Q: The target is the ATP synthase F1 delta subunit from Gammaproteobacteria, possibly just one domain of it.

Target sequence: VENQSVEKWQNMLAFTSEVTRNEQVGELLSGSIAPDRLAKTYISVCGDEIDEHVQNLIRIMAENGRLSTLPEVLAQFIQLRDTLE

Starting nanobody, numbered sequentially: QVQLVESGGGLVQAGGSLRLSCAASGFIDSNAIMHWYRQAPGKEREWVAAIVRPIGDTHYADSVKGRFTISRDNAKNTVYLQMNSLKPEDTAVYYCNVVTKNRRRRLVDYWGQGTQVTVSS

Here is the predicted structure of the unmutated complex.
């Protein structure tokens, strides 16, 4: 169960990193789009590659203007979850 | 492979309207984002509008809000840009861009060749 959880988070991290690094998505992220609409767009692009926990994180990150740092945050979450046993 | 072909450009008087089309061939994932960009002579390419395929949510640059409308026809794999109240500063080559997931679940993007829009004063 824990091993499946780690693999799931790693897969979500890999895909969100691709989305975050895309030049066209990056230009959209830097536009004058409201945080809630930006989060909705990002979540929609990711589709079924992410779960509700990552969706909530995206909303929080967008509200704080830090969505571009999401891959680093997810990497830290994975490390913390691995050490909290 | 996905190919994008823009059409609908042309010469129009200020205050007029044009409708651009971008027809896509090939596979486009249901979660794609479709964009319009433009590039005026001597300027960098700038983002104009986006539409998110699965939810239909639309986004616009401040310079075109209220004047331009992006829409799509998923049955035809086509995205449109309705341009109203055109101004000379809207003169540019307009490019279609699609960001999509391919069958290998990798993110890729495609660009069209562009269509010229010229707005005379």
């Amino acid at each position: 169960v824990e091993n499946q959880s780690v693999e799931k988070w790693q897969n979500m991290l890999a895909f969100t990193s691709e989305v975050t690094r895309n030049e066209q998505v990056g230009e959209l992220l830097s536009g004058s789009i409201a945080p809630d609409r930006l989060a909705k767009t990002y979540i929609s692009v990711c589709g079924d590659e992410i779960d509700e926990h990552v969706q909530n994180l995206i909303r929080i990150m967008a509200e704080n203007g830090r969505l571009s740092t999401l891959p680093e945050v997810l990497a830290q979450f994975i490390q913390l979850r691995d050490t909290l046993e | 492979q996905v190919q994008l072909v823009e059409s609908g450009g042309g010469l129009v008087q200020a205050g007029g309207s044009l409708r651009l089309s971008c027809a896509a061939s090939g596979f486009i994932d249901s979660n794609a984002i479709m964009h319009w960009y433009r590039q005026a002579p001597g300027k960098e390419r700038e983002w104009v509008a986006a539409i998110v395929r699965p939810i239909g949510d639309t986004h616009y640059a401040d310079s075109v809000k209220g004047r331009f409308t992006i829409s799509r026809d998923n049955a035809k794999n086509t995205v449109y840009l309705q341009m109203n109240s055109l101004k000379p500063e809207d003169t540019a080559v307009y490019y279609c861009n699609v960001v999509t997931k391919n069958r290998r679940r990798r993110l890729v993007d495609y660009w069209g060749q562009g269509t010229q829009v010229t707005v005379s004063s």

A: However plausible, all structures and binding effects here are computed, not measured.

Q: What does swapping the binder's Leu107 to Tyr do?

A: Leu107, in CDR3, nestles against the target's Phe15, Glu18, Val19 and Asn22, and its backbone hydrogen-bonds to Glu18. Predicted affinity decreases. The candidate has no reliable pose, but a large, polar-tipped ring may fit this partly hydrophobic patch poorly.

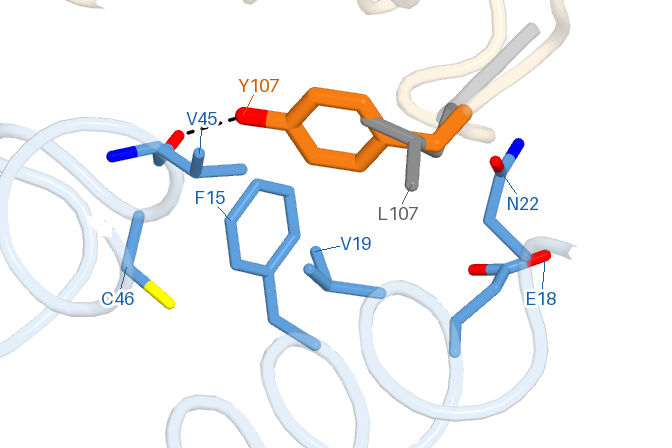
Leu107 (gray) to Tyr (orange), with target Phe15, Glu18, Val19 and Asn22 in blue. Throughout, dashed lines are the polar contacts of just the one model drawn; only those that persist from model to model count as bonds in the text.

Q: And Asp57 to Trp, in CDR2?

A: Asp57 forms a salt bridge with the target's Arg37. The swap is predicted to diminish binding. Its new contacts are uncertain; tryptophan's bulk may be the trouble, perhaps compounded by losing the charge.

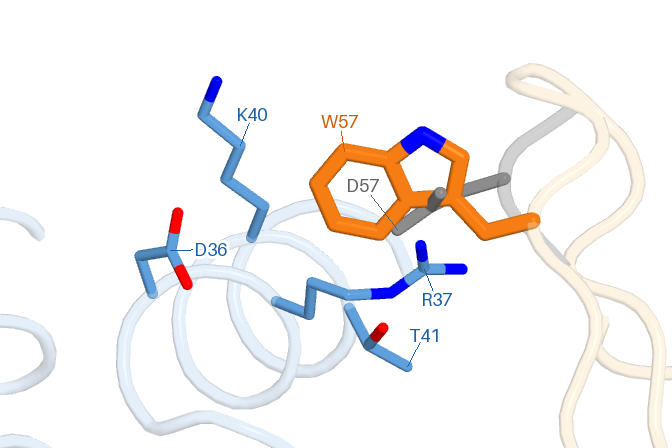
Asp57 to Trp, near target Arg37, Lys40 and Thr41.

Q: What about Ile55 to Trp, in the same loop?

A: Ile55 rests against the target's Lys40. This candidate scores level with the starting design, which remains the incumbent. Tryptophan touches both Lys40 and Ser44 of the target, but the extra surface apparently adds little.

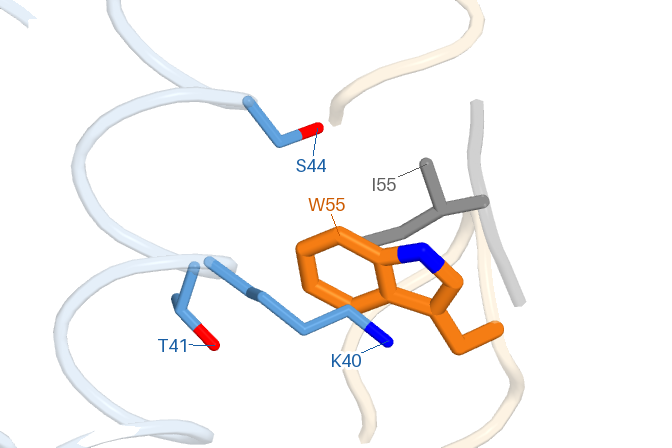
Ile55 to Trp, beside target Lys40, Thr41 and Ser44.

Q: How does Val99 to Ala fare?

A: Val99, in CDR3, lies against the target's Asn22 and Gln24. Alanine scores below the incumbent. No dependable pose emerges, though trimming the valine plausibly leaves a gap beside those residues.

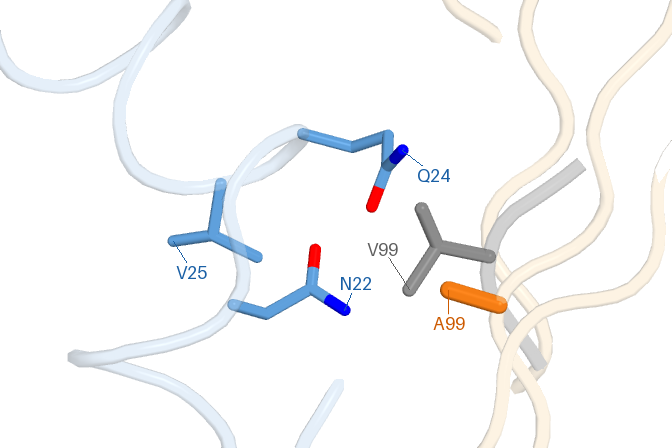
Val99 to Ala, with target Asn22, Gln24 and Val25.

Q: Does Thr58 to Ser matter?

A: Thr58, in CDR2, hydrogen-bonds through its backbone to the target's Arg37. The swap is predicted to be tolerated, without gain, so threonine stays. Serine keeps that bond, which presumably has no need of threonine's methyl group.

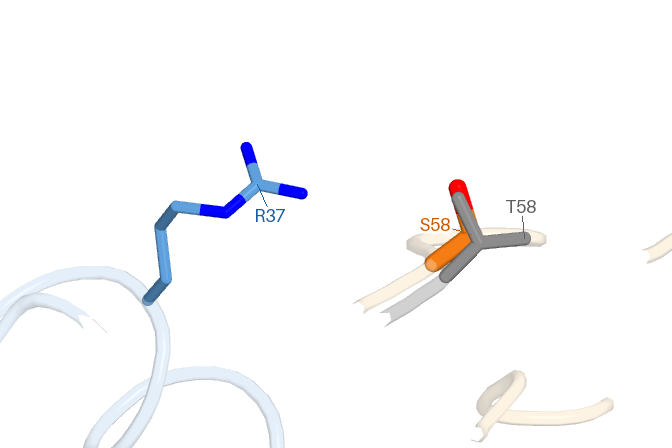
Thr58 to Ser, next to target Arg37.

Q: What happens with Arg105 to Tyr?

A: This CDR3 arginine pairs with the target's Glu49. The swap is predicted to be damaging. Tyrosine's placement is unclear, but a neutral ring cannot form the salt bridge, a likely cost on this acidic stretch.

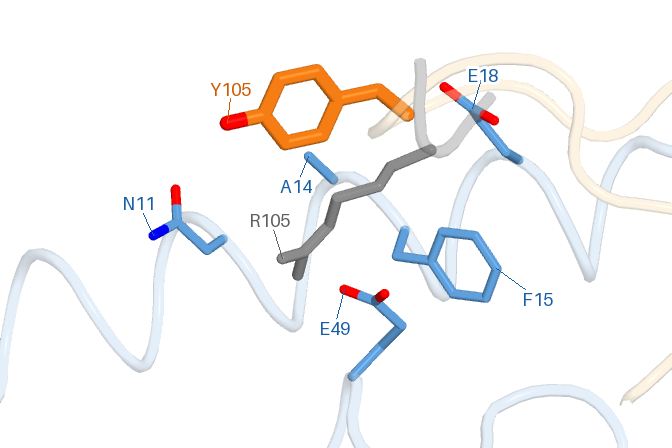
Arg105 to Tyr, overlaid on the incumbent's pose, with target Phe15, Glu18 and Glu49.

Q: And Pro54 to Gly?

A: Pro54, in CDR2, only grazes the target's Ser44. Predicted affinity increases, and this candidate becomes the incumbent. Glycine makes no lasting contact itself, but the binder's Asp57 moves its salt bridge from target Arg37 to Lys40 and also leans against that lysine. The benefit may be indirect, with a more flexible loop settling differently.

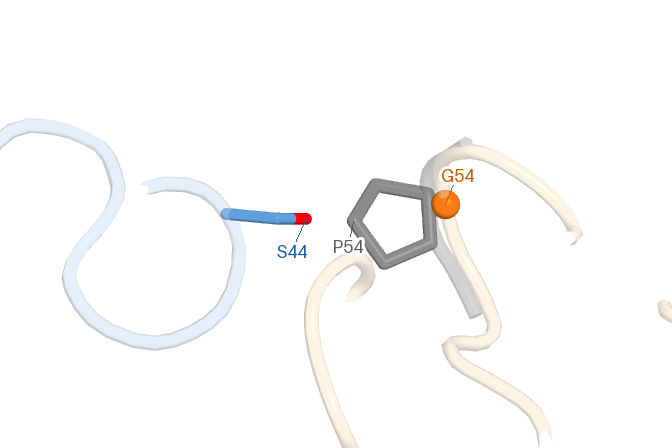
Pro54 to Gly, near target Ser44.

Q: With Gly54 in place, what does Asn31 to Leu do?

A: Asn31, in CDR1, sits against the target's Ser44. Leucine scores below the incumbent. It cannot be placed with confidence; possibly a small polar amide suits the serine's surroundings better than a hydrocarbon does.

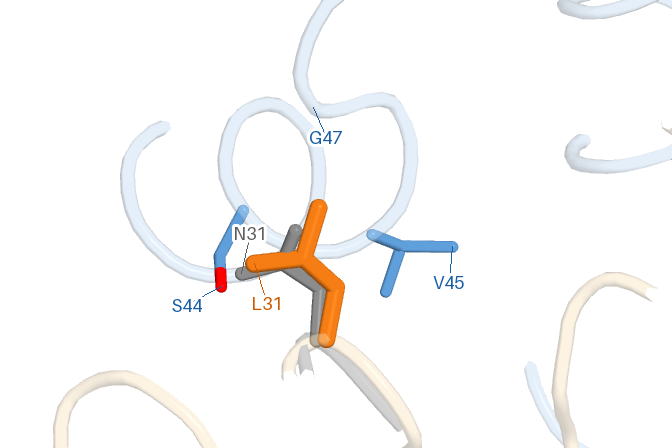
Asn31 to Leu, with target Ser44, Val45 and Gly47.

Q: How about Leu107 to Asp?

A: In the incumbent, Leu107 contacts the target's Glu18, Val19 and Asn22, keeping its backbone bond to Glu18. Predicted affinity decreases sharply. There is no trustworthy pose, but aspartate probably sacrifices hydrophobic contact while bringing a repelling charge toward Glu18.

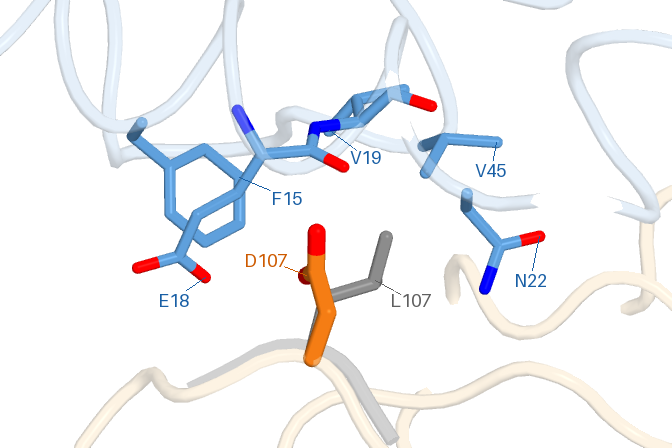
Leu107 to Asp, overlaid on the incumbent's pose, with target Phe15, Glu18, Val19 and Asn22.

Q: What comes of Asn31 to Trp?

A: This again replaces the amide touching the target's Ser44. It is predicted to diminish binding greatly. The geometry is unresolved, but together with the leucine result it suggests a site that disfavors hydrophobic side chains, especially bulky ones.

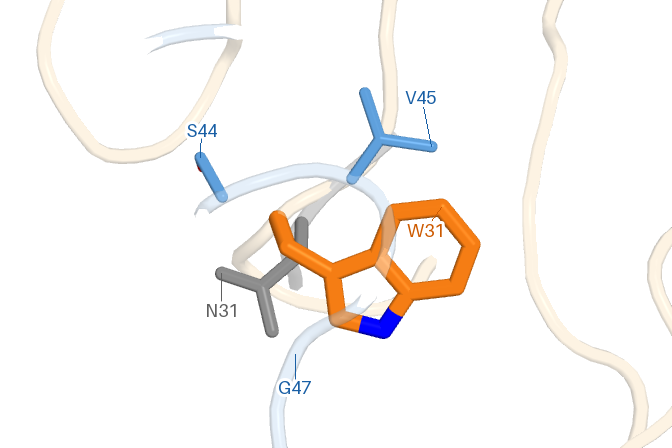
Asn31 to Trp, beside target Ser44, Val45 and Gly47.

Q: And Asp109 to Val, in CDR3?

A: Asp109 just brushes the target's Asn22 and Gln24. Predicted affinity is about unchanged, so the incumbent stands. Valine settles against target Gln24 and the binder's His59 reaches target Leu28, but the binder's Tyr37 loses its hydrogen bond to target Glu27. These changes may cancel out.

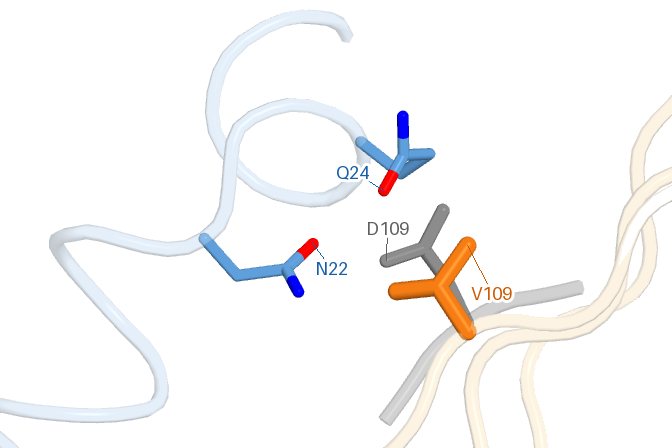
Asp109 to Val, with target Asn22 and Gln24.

Q: Where does Asp57 to Phe land?

A: Asp57 now lies along the target's Lys40 and forms a salt bridge with it. The candidate scores alongside the incumbent and is not kept. The ring meets target Arg37 and Lys40, while the binder's His59 trades packing with Arg37 for target Leu28. Contact with those long side chains may offset the lost bridge, something the larger tryptophan, tried before Gly54, seemingly cannot manage.

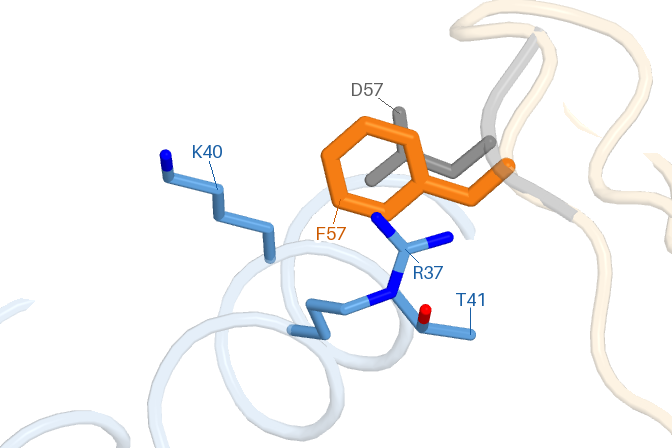
Asp57 to Phe, near target Arg37, Lys40 and Thr41.

Q: What about Leu107 to Arg?

A: The leucine sits among the target's Glu18, Val19 and Asn22. This swap is predicted to be severely damaging. No convincing pose results, despite a charge that could complement Glu18. With tyrosine and aspartate also losing, the position appears to need a compact hydrophobic shape.

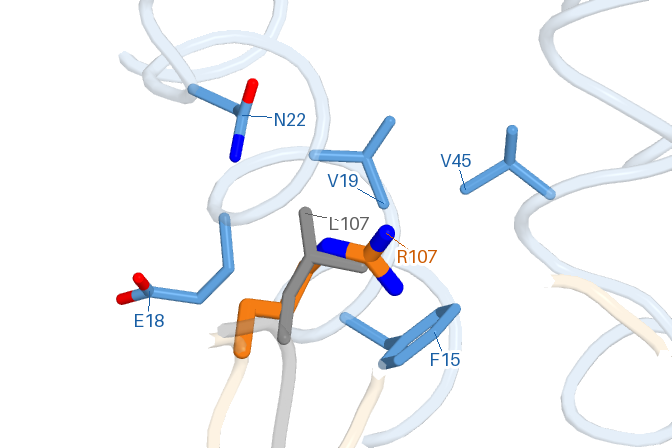
Leu107 to Arg, with target Phe15, Glu18, Val19 and Asn22.

Q: How does Asn97 to Ser compare?

A: Asn97, at the base of CDR3, touches the target's Gln24. Predicted affinity holds steady, and asparagine stays. Serine and the binder's His35 both hydrogen-bond to Gln24, and the binder's Asn31 gains hydrogen bonds to target Ser44. In CDR2, however, Asp57 loses packing with target Lys40, and His59 loses packing with target Arg37 and its bond to Thr41. One region seems to tighten as another loosens.

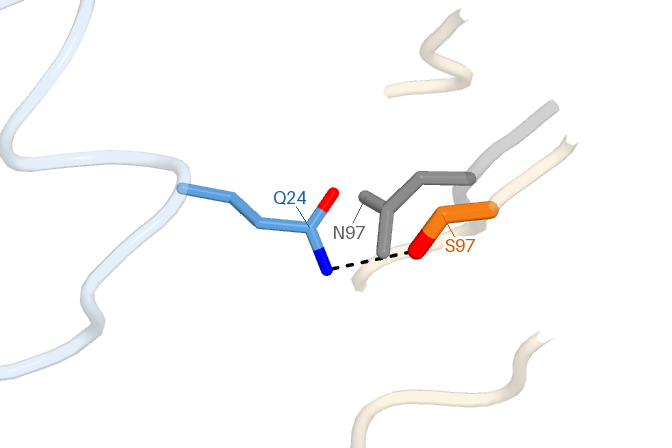
Asn97 to Ser, next to target Gln24.

Q: What does Lys101 to Leu bring?

A: Lys101, in CDR3, runs along the target's Phe15 and Glu49, forming salt bridges with Asp48 and Glu49. The candidate scores below the incumbent. Its pose is uncertain, but leucine could mimic only lysine's hydrocarbon stem, so the missing charge is the likely cause.

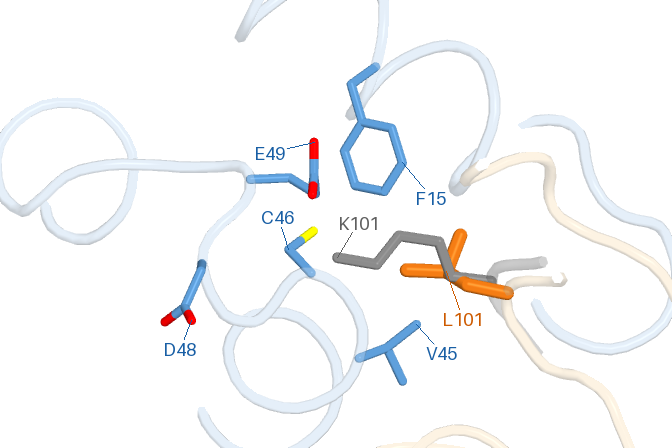
Lys101 to Leu, with target Phe15, Asp48 and Glu49.

Q: And Asp109 to Thr?

A: The aspartate makes only glancing contact with the target's Asn22 and Gln24. Threonine is predicted to boost binding and joins Gly54 in the incumbent. It hydrogen-bonds to Asn22, although the binder's Arg105 loses packing with target Glu49. Since similarly shaped valine brings no gain, the hydroxyl probably makes the difference.

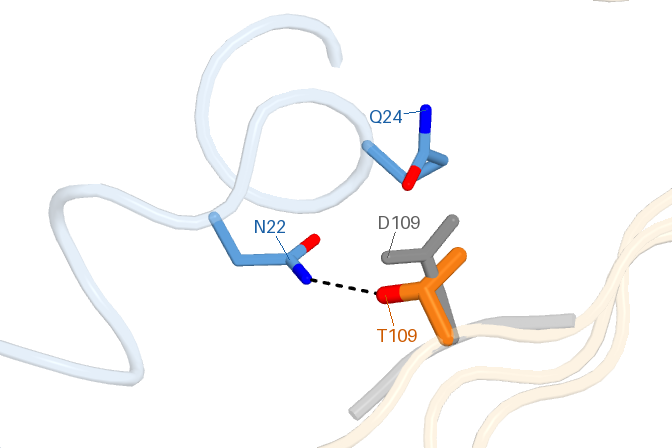
Asp109 to Thr, beside target Asn22 and Gln24.

Q: What happens with His35 to Phe?

A: His35, in CDR1, rests against the target's Gln24 and Leu28. The swap is predicted to be advantageous and is carried forward. Phenylalanine touches the same residues, so the contacts alone do not explain the gain. A less polar ring may simply suit Leu28 better.

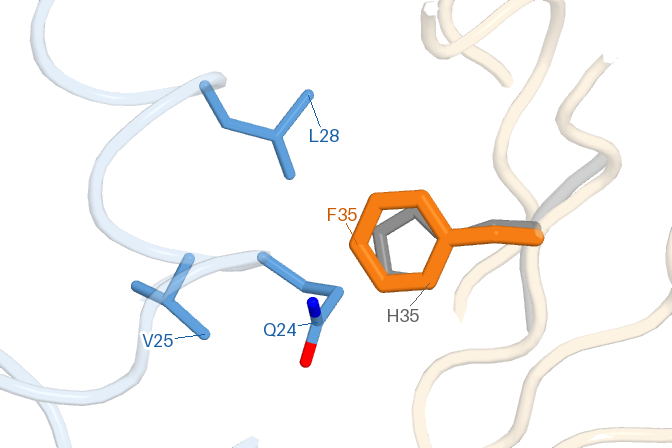
His35 to Phe, with target Gln24, Val25 and Leu28.

Q: Which design is best overall?

A: The one combining His35 to Phe, Pro54 to Gly and Asp109 to Thr. It scores far above the start, though its predicted interface is only moderately confident.

Its sequence: QVQLVESGGGLVQAGGSLRLSCAASGFIDSNAIMFWYRQAPGKEREWVAAIVRGIGDTHYADSVKGRFTISRDNAKNTVYLQMNSLKPEDTAVYYCNVVTKNRRRRLVTYWGQGTQVTVSS

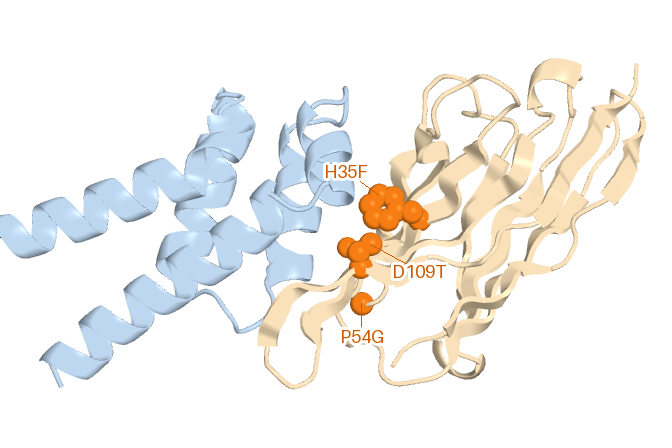
The whole complex, target pale blue and binder pale orange, with the changed binder positions 35, 54 and 109 as orange spheres.

Q: What does this target want from a binder?

A: The predictions favor a CDR3 that combines hydrophobic fit with positive charge. Leu107 fills the patch around target Phe15 and Val19, and Val99 covers target Asn22 and Gln24. Lys101 and Arg105 pair with target Asp48 and Glu49, while Arg106, never swapped, pairs with target Glu18.

They also favor a small hydroxyl side chain at binder position 109, which in the best design hydrogen-bonds to target Asn22 and Gln24, a nonpolar ring at 35 against target Leu28, and flexible glycine at 54. Binder positions 55, 57, 58 and 97 each accept a substitute without predicted gain.

The changes they disfavor in the binder are charge or a large ring at 107, hydrophobic bulk at 31, tryptophan at 57, shrinking Val99, and removing the positive charge at 101 or 105.